# Designing a minibinder for a TlpA family reductase

The target is a TlpA family protein disulfide reductase from Methylococcaceae.

Target sequence: MITKYFRSNRLGFTLGLILASTSALAIEVGATPPQCNLKQLSDGKALQLAVPGKVVYVDFWASWCGPCAQSMPFLNEISTQYQSEGLEVIGVNLDENRQDALAFLEKHPVNITLAQNEDGQCPSLFGVQAMPSSYIIDRQGKVRHILLGFHSSESADVRQKVQQLLSEK

Starting binder sequence: DEEEEIEELLDDLYEFLDIYADPEKDYKITVLESEPNSLFALAIDEDGEEAYYLVMRPGKQIWVETYLPNGEILMAIKLN

Predicted complex (target, then binder):
């Protein structure tokens, strides 16, 4: 058993900029999502995150991400419940090795659209620094909600956000 | 060298804690498990509050997961 003692090396002068550690280039609510080079994991066909006339729920995940395993049942539930009402759930995978993603999905099966991040740039274009990260895009192609992490206690609130956007034209 | 690998992963955890931990507190850090490219540790602050951290190096990336004492995983945060 190894025991260490830690104290921050930061000086006692907090600049009041602790919130400034958020990415200044992160996507804002109201923005159009960036164009990503994505292909469907199942067949390699090109995939777009903006789907005219649909509400799109984009989720970033990786096979080594423990919290992502916890969110998968929720993603499957909302996809099943709202797909006929115009919801598209898209899981964007960040694994460098495709076989790691496939092994994860074997243990955590979902019936959602799964995308490969072929050139590795989609997470950085969105400014993803936490996983899972989710973006809810309205029927007009605008980001309306940004969700960091997964908290099962918030699932009712997330469903309500999806329902509201689905009710919009 | 196994000891060197543990120290490198501990340095990653220290970098994470420099960003996210309360700078006015001391932490007792106990390594619970270690593997190539991952380290699981318990941090206890001077008030006895606990959190668990999993440091992982998938490929060239460094990620840290934070666990609550009840085992709930909050999120994975990219360090680099």
């Amino acid at each position: 058993m190894i025991t260490k003692y830690f104290r921050s090396n930061r000086l006692g002068f907090t600049l009041g900029l602790i919130l400034a550690s958020t990415s200044a280039l992160a996507i804002e609510v109201g923005a159009t999502p960036p164009q990503c080079n994505l292909k469907q994991l199942s067949d390699g066909k090109a995939l777009q995150l903006a789907v005219p006339g649909k509400v799109v729920y984009v989720d970033f995940w990786a096979s080594w991400c423990g919290p992502c395993a916890q969110s998968m049942p929720f993603l499957n539930e909302i996809s099943t419940q709202y797909q006929s009402e115009g919801l598209e759930v898209i899981g964007v995978n960040l694994d460098e090795n495709r076989q790691d993603a496939l092994a994860f999905l074997e243990k955590h099966p979902v019936n959602i659209t799964l995308a490969q991040n072929e050139d590795g740039q989609c997470p950085s274009l969105f400014g993803v620094q936490a996983m899972p990260s989710s973006y809810i895009i309205d029927r007009q192609g605008k980001v309306r909600h940004i969700l960091l992490g997964f908290h099962s206690s918030e699932s009712a609130d997330v469903r309500q956000k999806v329902q509201q956007l689905l009710s919009e034209k | 060298d196994e000891e060197e690998e543990i120290e490198e992963l501990l340095d990653d955890l220290y970098e994470f804690l420099d960003i996210y931990a309360d700078p006015e507190k001391d932490y007792k850090i106990t390594v619970l498990e270690s593997e190539p490219n991952s380290l699981f540790a318990l941090a206890i602050d001077e008030d006895g509050e606990e959190a668990y951290y999993l440091v992982m190096r998938p490929g060239k990336q460094i990620w840290v997961e934070t666990y609550l004492p009840n085992g709930e995983i909050l999120m994975a945060i990219k360090l680099n």

Every structure and binding outcome here is a computer prediction, not a measurement.

## The strands beside target Trp64

What do p.Pro58Ile, p.Gln61Thr and p.Glu65Gln do to binding? Binder Pro58 rests on target Trp64, Gln61 has no steady contact, and Glu65 meets target Pro67 and hydrogen-bonds to the Gly66 backbone.

Predicted binding improves, and this mutant becomes the working design. The new residues keep the same partners, while a few contacts elsewhere disappear. Isoleucine may suit a strand better than proline, but no single mutation can take the credit.

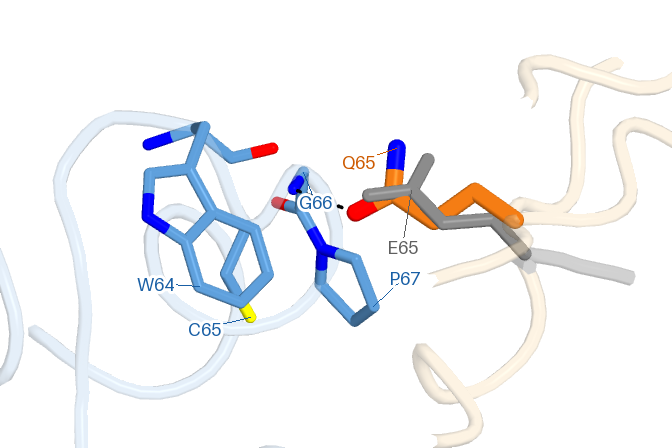
Binder p.Glu65Gln beside target Trp64, Cys65, Gly66 and Pro67, with the old side chain gray, the new one orange and target residues blue. Here and below, any dashes link polar atoms that lie close in one sampled model; the text follows the consensus of the predictions, so the two can differ.

## The helix and the loops

Do p.Tyr14Arg, p.Leu17Phe and p.Leu74Ala make a weaker or stronger partner? Binder Tyr14 and Leu17 lie against target Phe6, and Leu74 grazes target Pro67.

Much weaker, the prediction says, with no reliable placement on the target. Added charge and bulk around target Phe6 could be responsible, as could trimming binder Leu74.

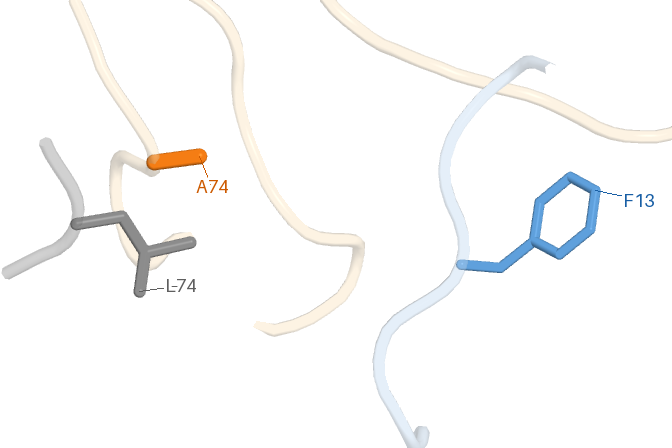
Binder p.Leu74Ala near target Phe13.

Do p.Leu17Glu, p.Asp22Leu and p.Pro23Ala hurt binding? Binder Leu17 touches target Phe6, Asp22 has no steady partner, and Pro23 brushes target Ser8 and Arg10.

Yes, predicted binding suffers. The binder shifts, Glu17 and Ala23 find no steady partners, and Leu22 only skims target Phe6 and Leu15. Binder Tyr14 and Tyr27 lose target Phe6, and Val31 loses target Ile2. Glutamate is probably a poor substitute for leucine against an aromatic ring.

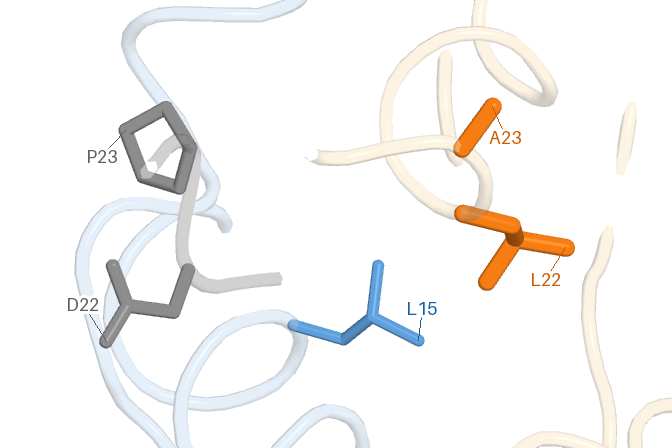
Binder p.Asp22Leu and p.Pro23Ala near target Leu15, with the old binder laid onto the new pose.

Can I order p.Ala21Gly, p.Asp26Tyr and p.Leu74Lys without losing binding? Binder Ala21 has no steady contact, Asp26 lightly touches target Phe6 and Arg7, and Leu74 grazes target Pro67.

No, predicted binding drops sharply, and no convincing complex forms. Glycine may loosen the helix, and losing aspartate removes a negative charge near target Arg7.

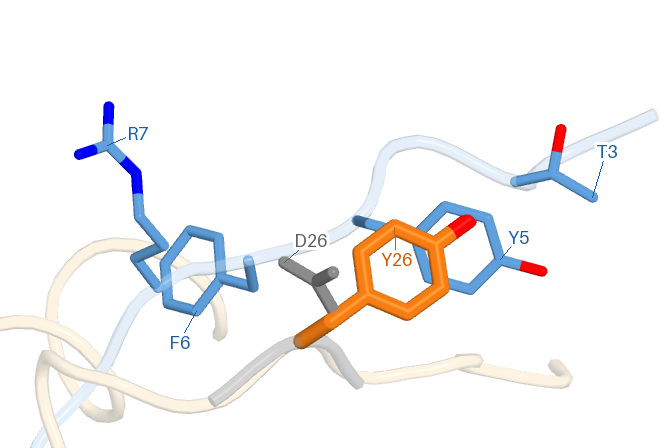
Binder p.Asp26Tyr, laid onto the earlier pose, near target Thr3, Tyr5, Phe6 and Arg7.

## The sheet and its neighbors

How does p.Tyr53Arg compare with the working design? Binder Tyr53 sits in the third strand, without a steady target contact.

Binding is predicted to be severely impaired, and the binder's position becomes uncertain. Contacts do not explain this. The ring may support the binder's own fold in a way that charged, flexible arginine cannot.

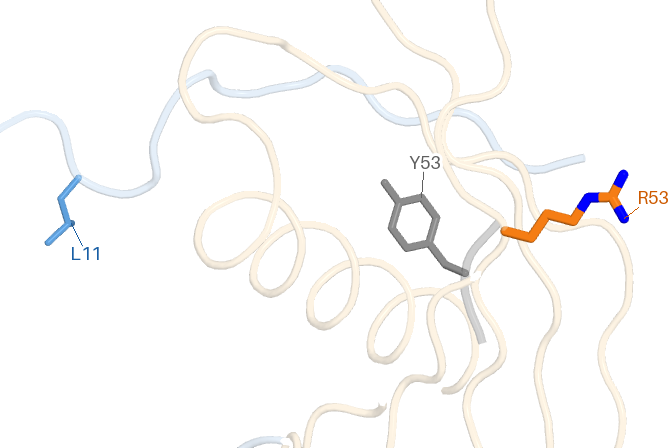
Binder p.Tyr53Arg near target Leu11.

Is the mutant with p.Asp18Ser, p.Asp26Asn and p.Ala76Tyr weaker or stronger? Binder Asp18 touches target Phe6, Asp26 brushes target Phe6 and Arg7, and Ala76 shares a backbone hydrogen bond with target Met131.

Far weaker, it appears from the model, which finds no dependable docking. Tyrosine may be too large beside target Met131, though the loss of two negative charges could also matter.

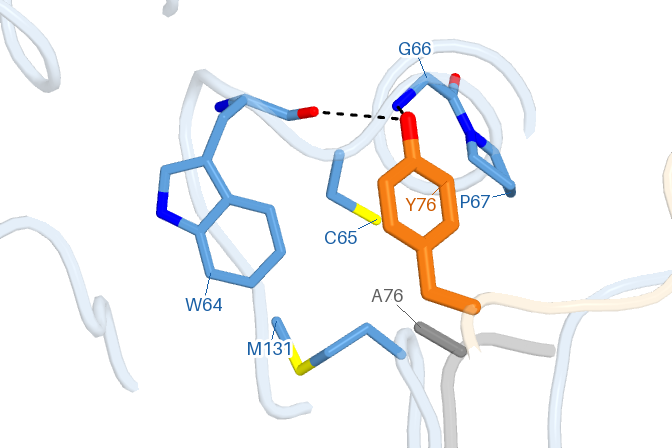
Binder p.Ala76Tyr beside target Trp64, Cys65, Gly66, Pro67 and Met131.

Before I order p.Val31Ala, does it hurt binding? Binder Val31, in the first strand, leans on target Ile2.

Yes, binding is expected to weaken. Ala31 still touches target Ile2 and gains a backbone hydrogen bond to it, but the binder moves and Tyr27 loses its backbone bond to target Phe6. Valine's branched side chain favors strands and probably steadies this pairing.

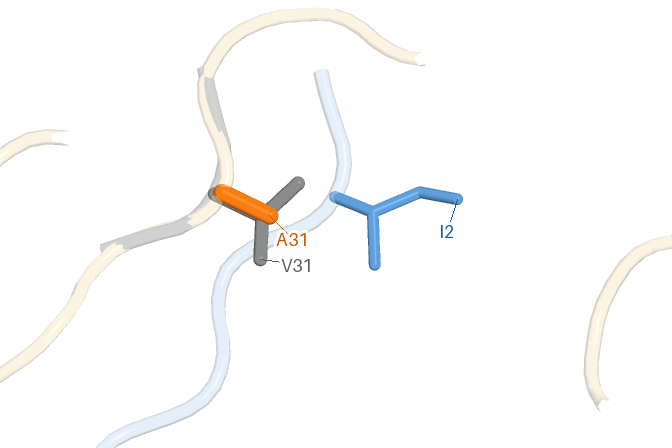
Binder p.Val31Ala beside target Ile2, with the old binder laid onto the new pose.

Are p.Tyr14Phe, p.Glu15Lys and p.Ala51Ser safe to order? Binder Tyr14 touches target Phe6, while Glu15 and Ala51 have no steady partners.

No, predicted binding falls. Phe14 keeps target Phe6 and adds Lys4, binder Ile73 gains target Gly66, and the other new residues stay unpartnered, so contacts offer little explanation. The charge reversal may be unwelcome near the target's basic N-terminal segment.

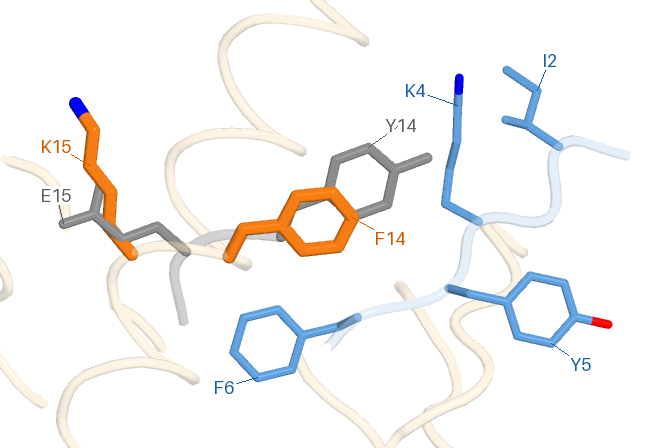
Binder p.Tyr14Phe and p.Glu15Lys near target Ile2, Lys4, Tyr5 and Phe6.

What should we expect from p.Tyr14Leu, p.Tyr20Trp and p.Trp63Ile? Binder Tyr14 touches target Phe6, Tyr20 has no steady contact, and Trp63 spans target Trp64, Gln129, Ala130 and Met131.

Predicted binding is greatly impaired, with no trustworthy arrangement of the pair. Isoleucine probably cannot bridge two target loops as the broad tryptophan ring does, although the helix mutations may share the blame.

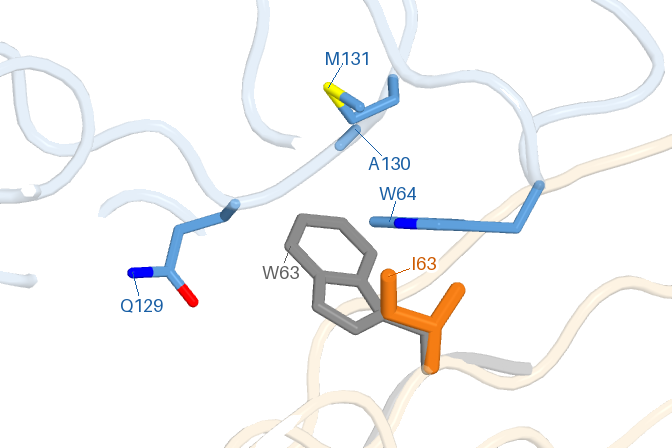
Binder p.Trp63Ile, laid onto the earlier pose, beside target Trp64, Gln129, Ala130 and Met131.

Do p.Leu17Ile, p.Ala21Ile and p.Asp47Glu weaken or strengthen the pairing? Of these binder residues, only Leu17 has a steady partner, target Phe6.

They weaken it, in the model. The binder shifts, Ile17 and Glu47 have no steady contacts, and Ile21 just reaches target Lys4. Binder Leu74 gains target Phe150 and His151, but Tyr14 and Tyr27 lose target Phe6, and Val31 loses target Ile2. Isoleucine branches close to the backbone and may fit this helix less well than leucine.

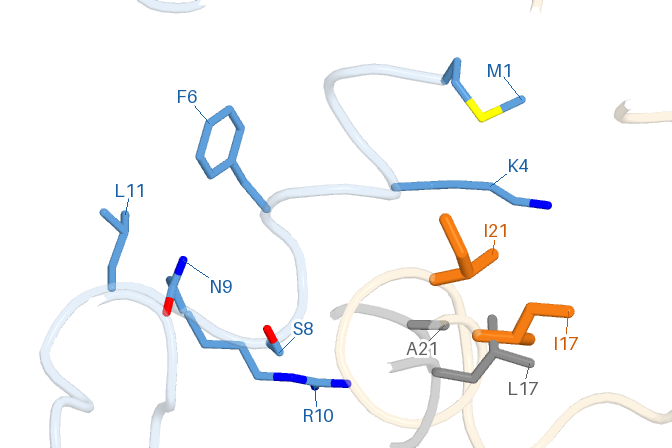
Binder p.Ala21Ile and p.Leu17Ile near the target's N-terminal segment, including Lys4, Phe6 and Arg10.

## The loops facing target Met131 and Arg7

Is there any harm in p.Asp18Asn, p.Ala21Val and p.Ala76Ile? Binder Asp18 touches target Phe6, Ala21 has no steady contact, and Ala76 makes its backbone bond to target Met131.

No, they are predicted to help, and this becomes the working design. Ile76 keeps the bond and nestles against target Trp64, Cys65 and Met131. Val21 meets target Tyr5, while Asn18 has no steady partner.

The binder shifts: Phe16 and Thr66 take over target Phe6 from Tyr14 and Tyr27, Tyr20 bonds to the target Arg7 backbone, and Val31 leaves target Ile2. Filling the nonpolar space at position 76 plausibly helps, though the mutations arrive together.

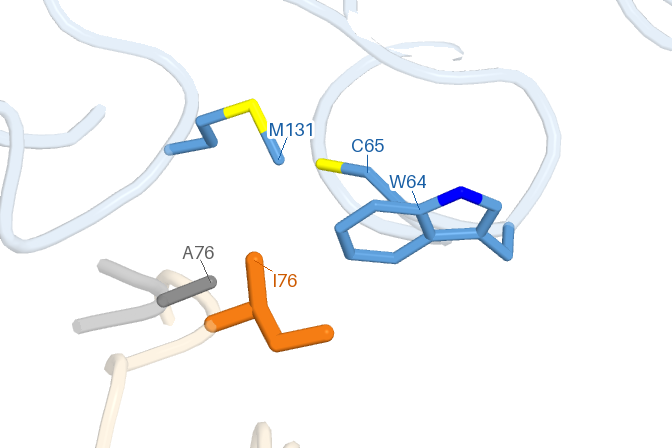
Binder p.Ala76Ile beside target Trp64, Cys65 and Met131.

Can I order p.Met75Ser without worry? Binder Met75 lies across target Ala130, Leu148 and Gly149.

No, computed binding drops steeply. Ser75 makes only glancing contact with target Pro67, Met131, Gly149 and Phe150, and the recent contacts from binder Phe16, Tyr20 and Thr66 vanish. Short, polar serine likely leaves bare a hydrophobic patch that methionine covers.

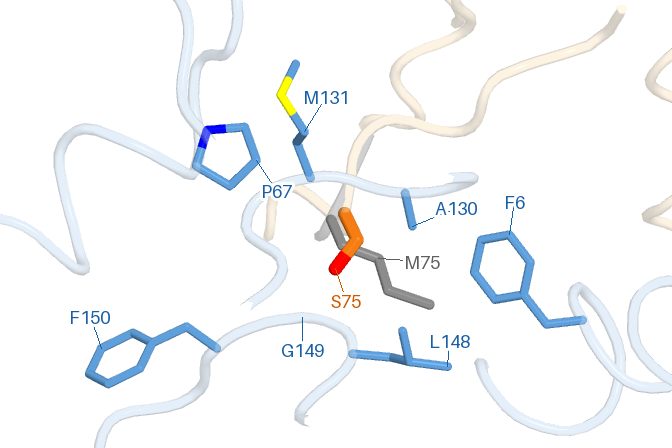
Binder p.Met75Ser amid target Pro67, Ala130, Met131, Leu148, Gly149 and Phe150.

How do p.Gly59Arg, p.Glu72Asp and p.Ile76Gln fare against the working design? Binder Gly59 brushes target Glu96, Glu72 brushes target His151, and Ile76 sits against target Trp64, Cys65 and Met131.

Predicted binding is far poorer, and the model cannot settle on a complex. Glutamine puts a polar amide in a nonpolar spot, and the loop at position 59 may depend on glycine's flexibility.

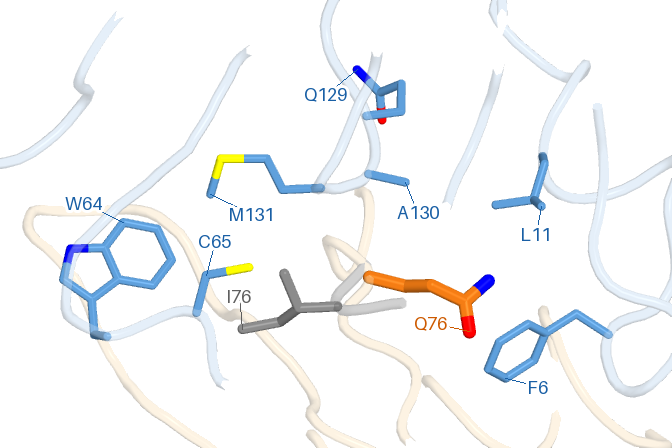
Binder p.Ile76Gln, laid onto the earlier pose, near target Trp64, Cys65, Gln129, Ala130 and Met131.

Does p.Ile76Pro make a weaker or stronger partner? Binder Ile76 contacts target Trp64, Cys65 and Met131, with a backbone bond to the last.

Stronger, by prediction, so this becomes the working design. Pro76 keeps all those contacts. Proline has no backbone NH, so the bond must use its carbonyl, and its ring may hold the loop in a favorable shape.

The binder shifts again: Ile6 regains target Ile2, and Glu7 and Asp11 form salt bridges with target Lys4. Meanwhile binder Phe16, Tyr20 and Gln65 let go of target Phe6, Arg7 and Pro67, respectively.

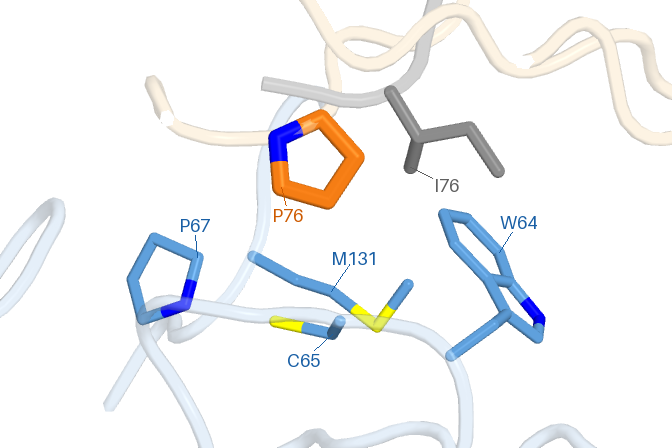
Binder p.Ile76Pro beside target Trp64, Cys65, Pro67 and Met131.

Do p.Glu24Asp, p.Asp26Leu and p.Ile73Leu cost any binding? Binder Glu24 hydrogen-bonds through its backbone to target Ser8 and Arg10. Asp26 lies against target Arg7 and bonds to the Ser8 backbone, and Ile73 touches target Gly66.

Yes, predicted binding suffers badly, leaving no credible docked structure. Leucine offers neither aspartate's side-chain hydrogen bond nor its charge, a plausible cause that is not tested alone.

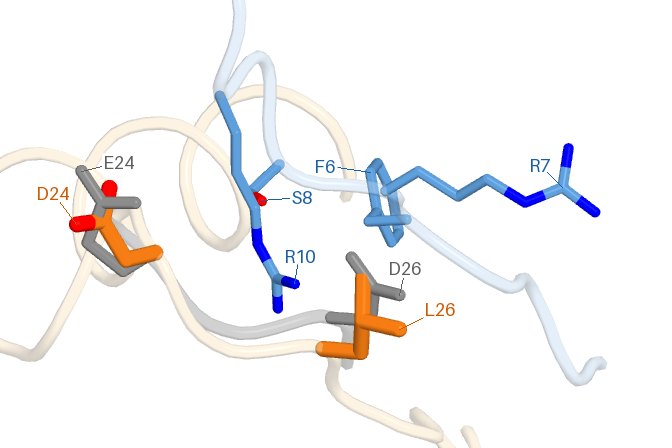
Binder p.Asp26Leu and p.Glu24Asp, laid onto the earlier pose, near target Phe6, Arg7, Ser8 and Arg10.

## The whole interface

The best design carries p.Asp18Asn, p.Ala21Val, p.Pro58Ile, p.Gln61Thr, p.Glu65Gln and p.Ala76Pro. It is predicted to bind far better than the starting design, with a confidently modelled interface.

Final binder sequence: DEEEEIEELLDDLYEFLNIYVDPEKDYKITVLESEPNSLFALAIDEDGEEAYYLVMRIGKTIWVQTYLPNGEILMPIKLN

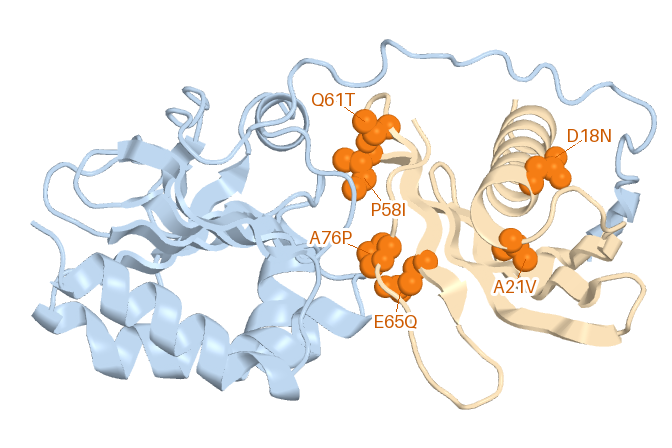
The final complex, with the target pale blue, the binder pale orange and side chains that differ from the start as orange spheres.

The predictions favor nonpolar cover around target Trp64 and Met131. Single mutations support a long hydrophobic residue at binder position 75, reaching target Leu148, and compact proline at 76. Binder Trp63 spans this surface, Leu54, Met56 and Ile58 join it on target Trp64, and Gln65 and Lys78 add hydrogen bonds to the target backbone.

They also favor pairing binder residues 27 to 31 with the target's N-terminal strand, with valine preferred over alanine at 31. Binder Tyr14 meets target Phe6, and acidic Glu7, Asp11, Asp26 and Glu46 complement target Lys4, Arg7 and Arg10.

The clearest things to avoid are a small polar residue at binder position 75 and arginine in place of Tyr53, despite its lack of steady target contact. Replacing binder Tyr14, Leu17, Asp26, Trp63 or Leu74, or putting tyrosine or glutamine at 76, also looks risky, though that evidence comes only from combined mutations.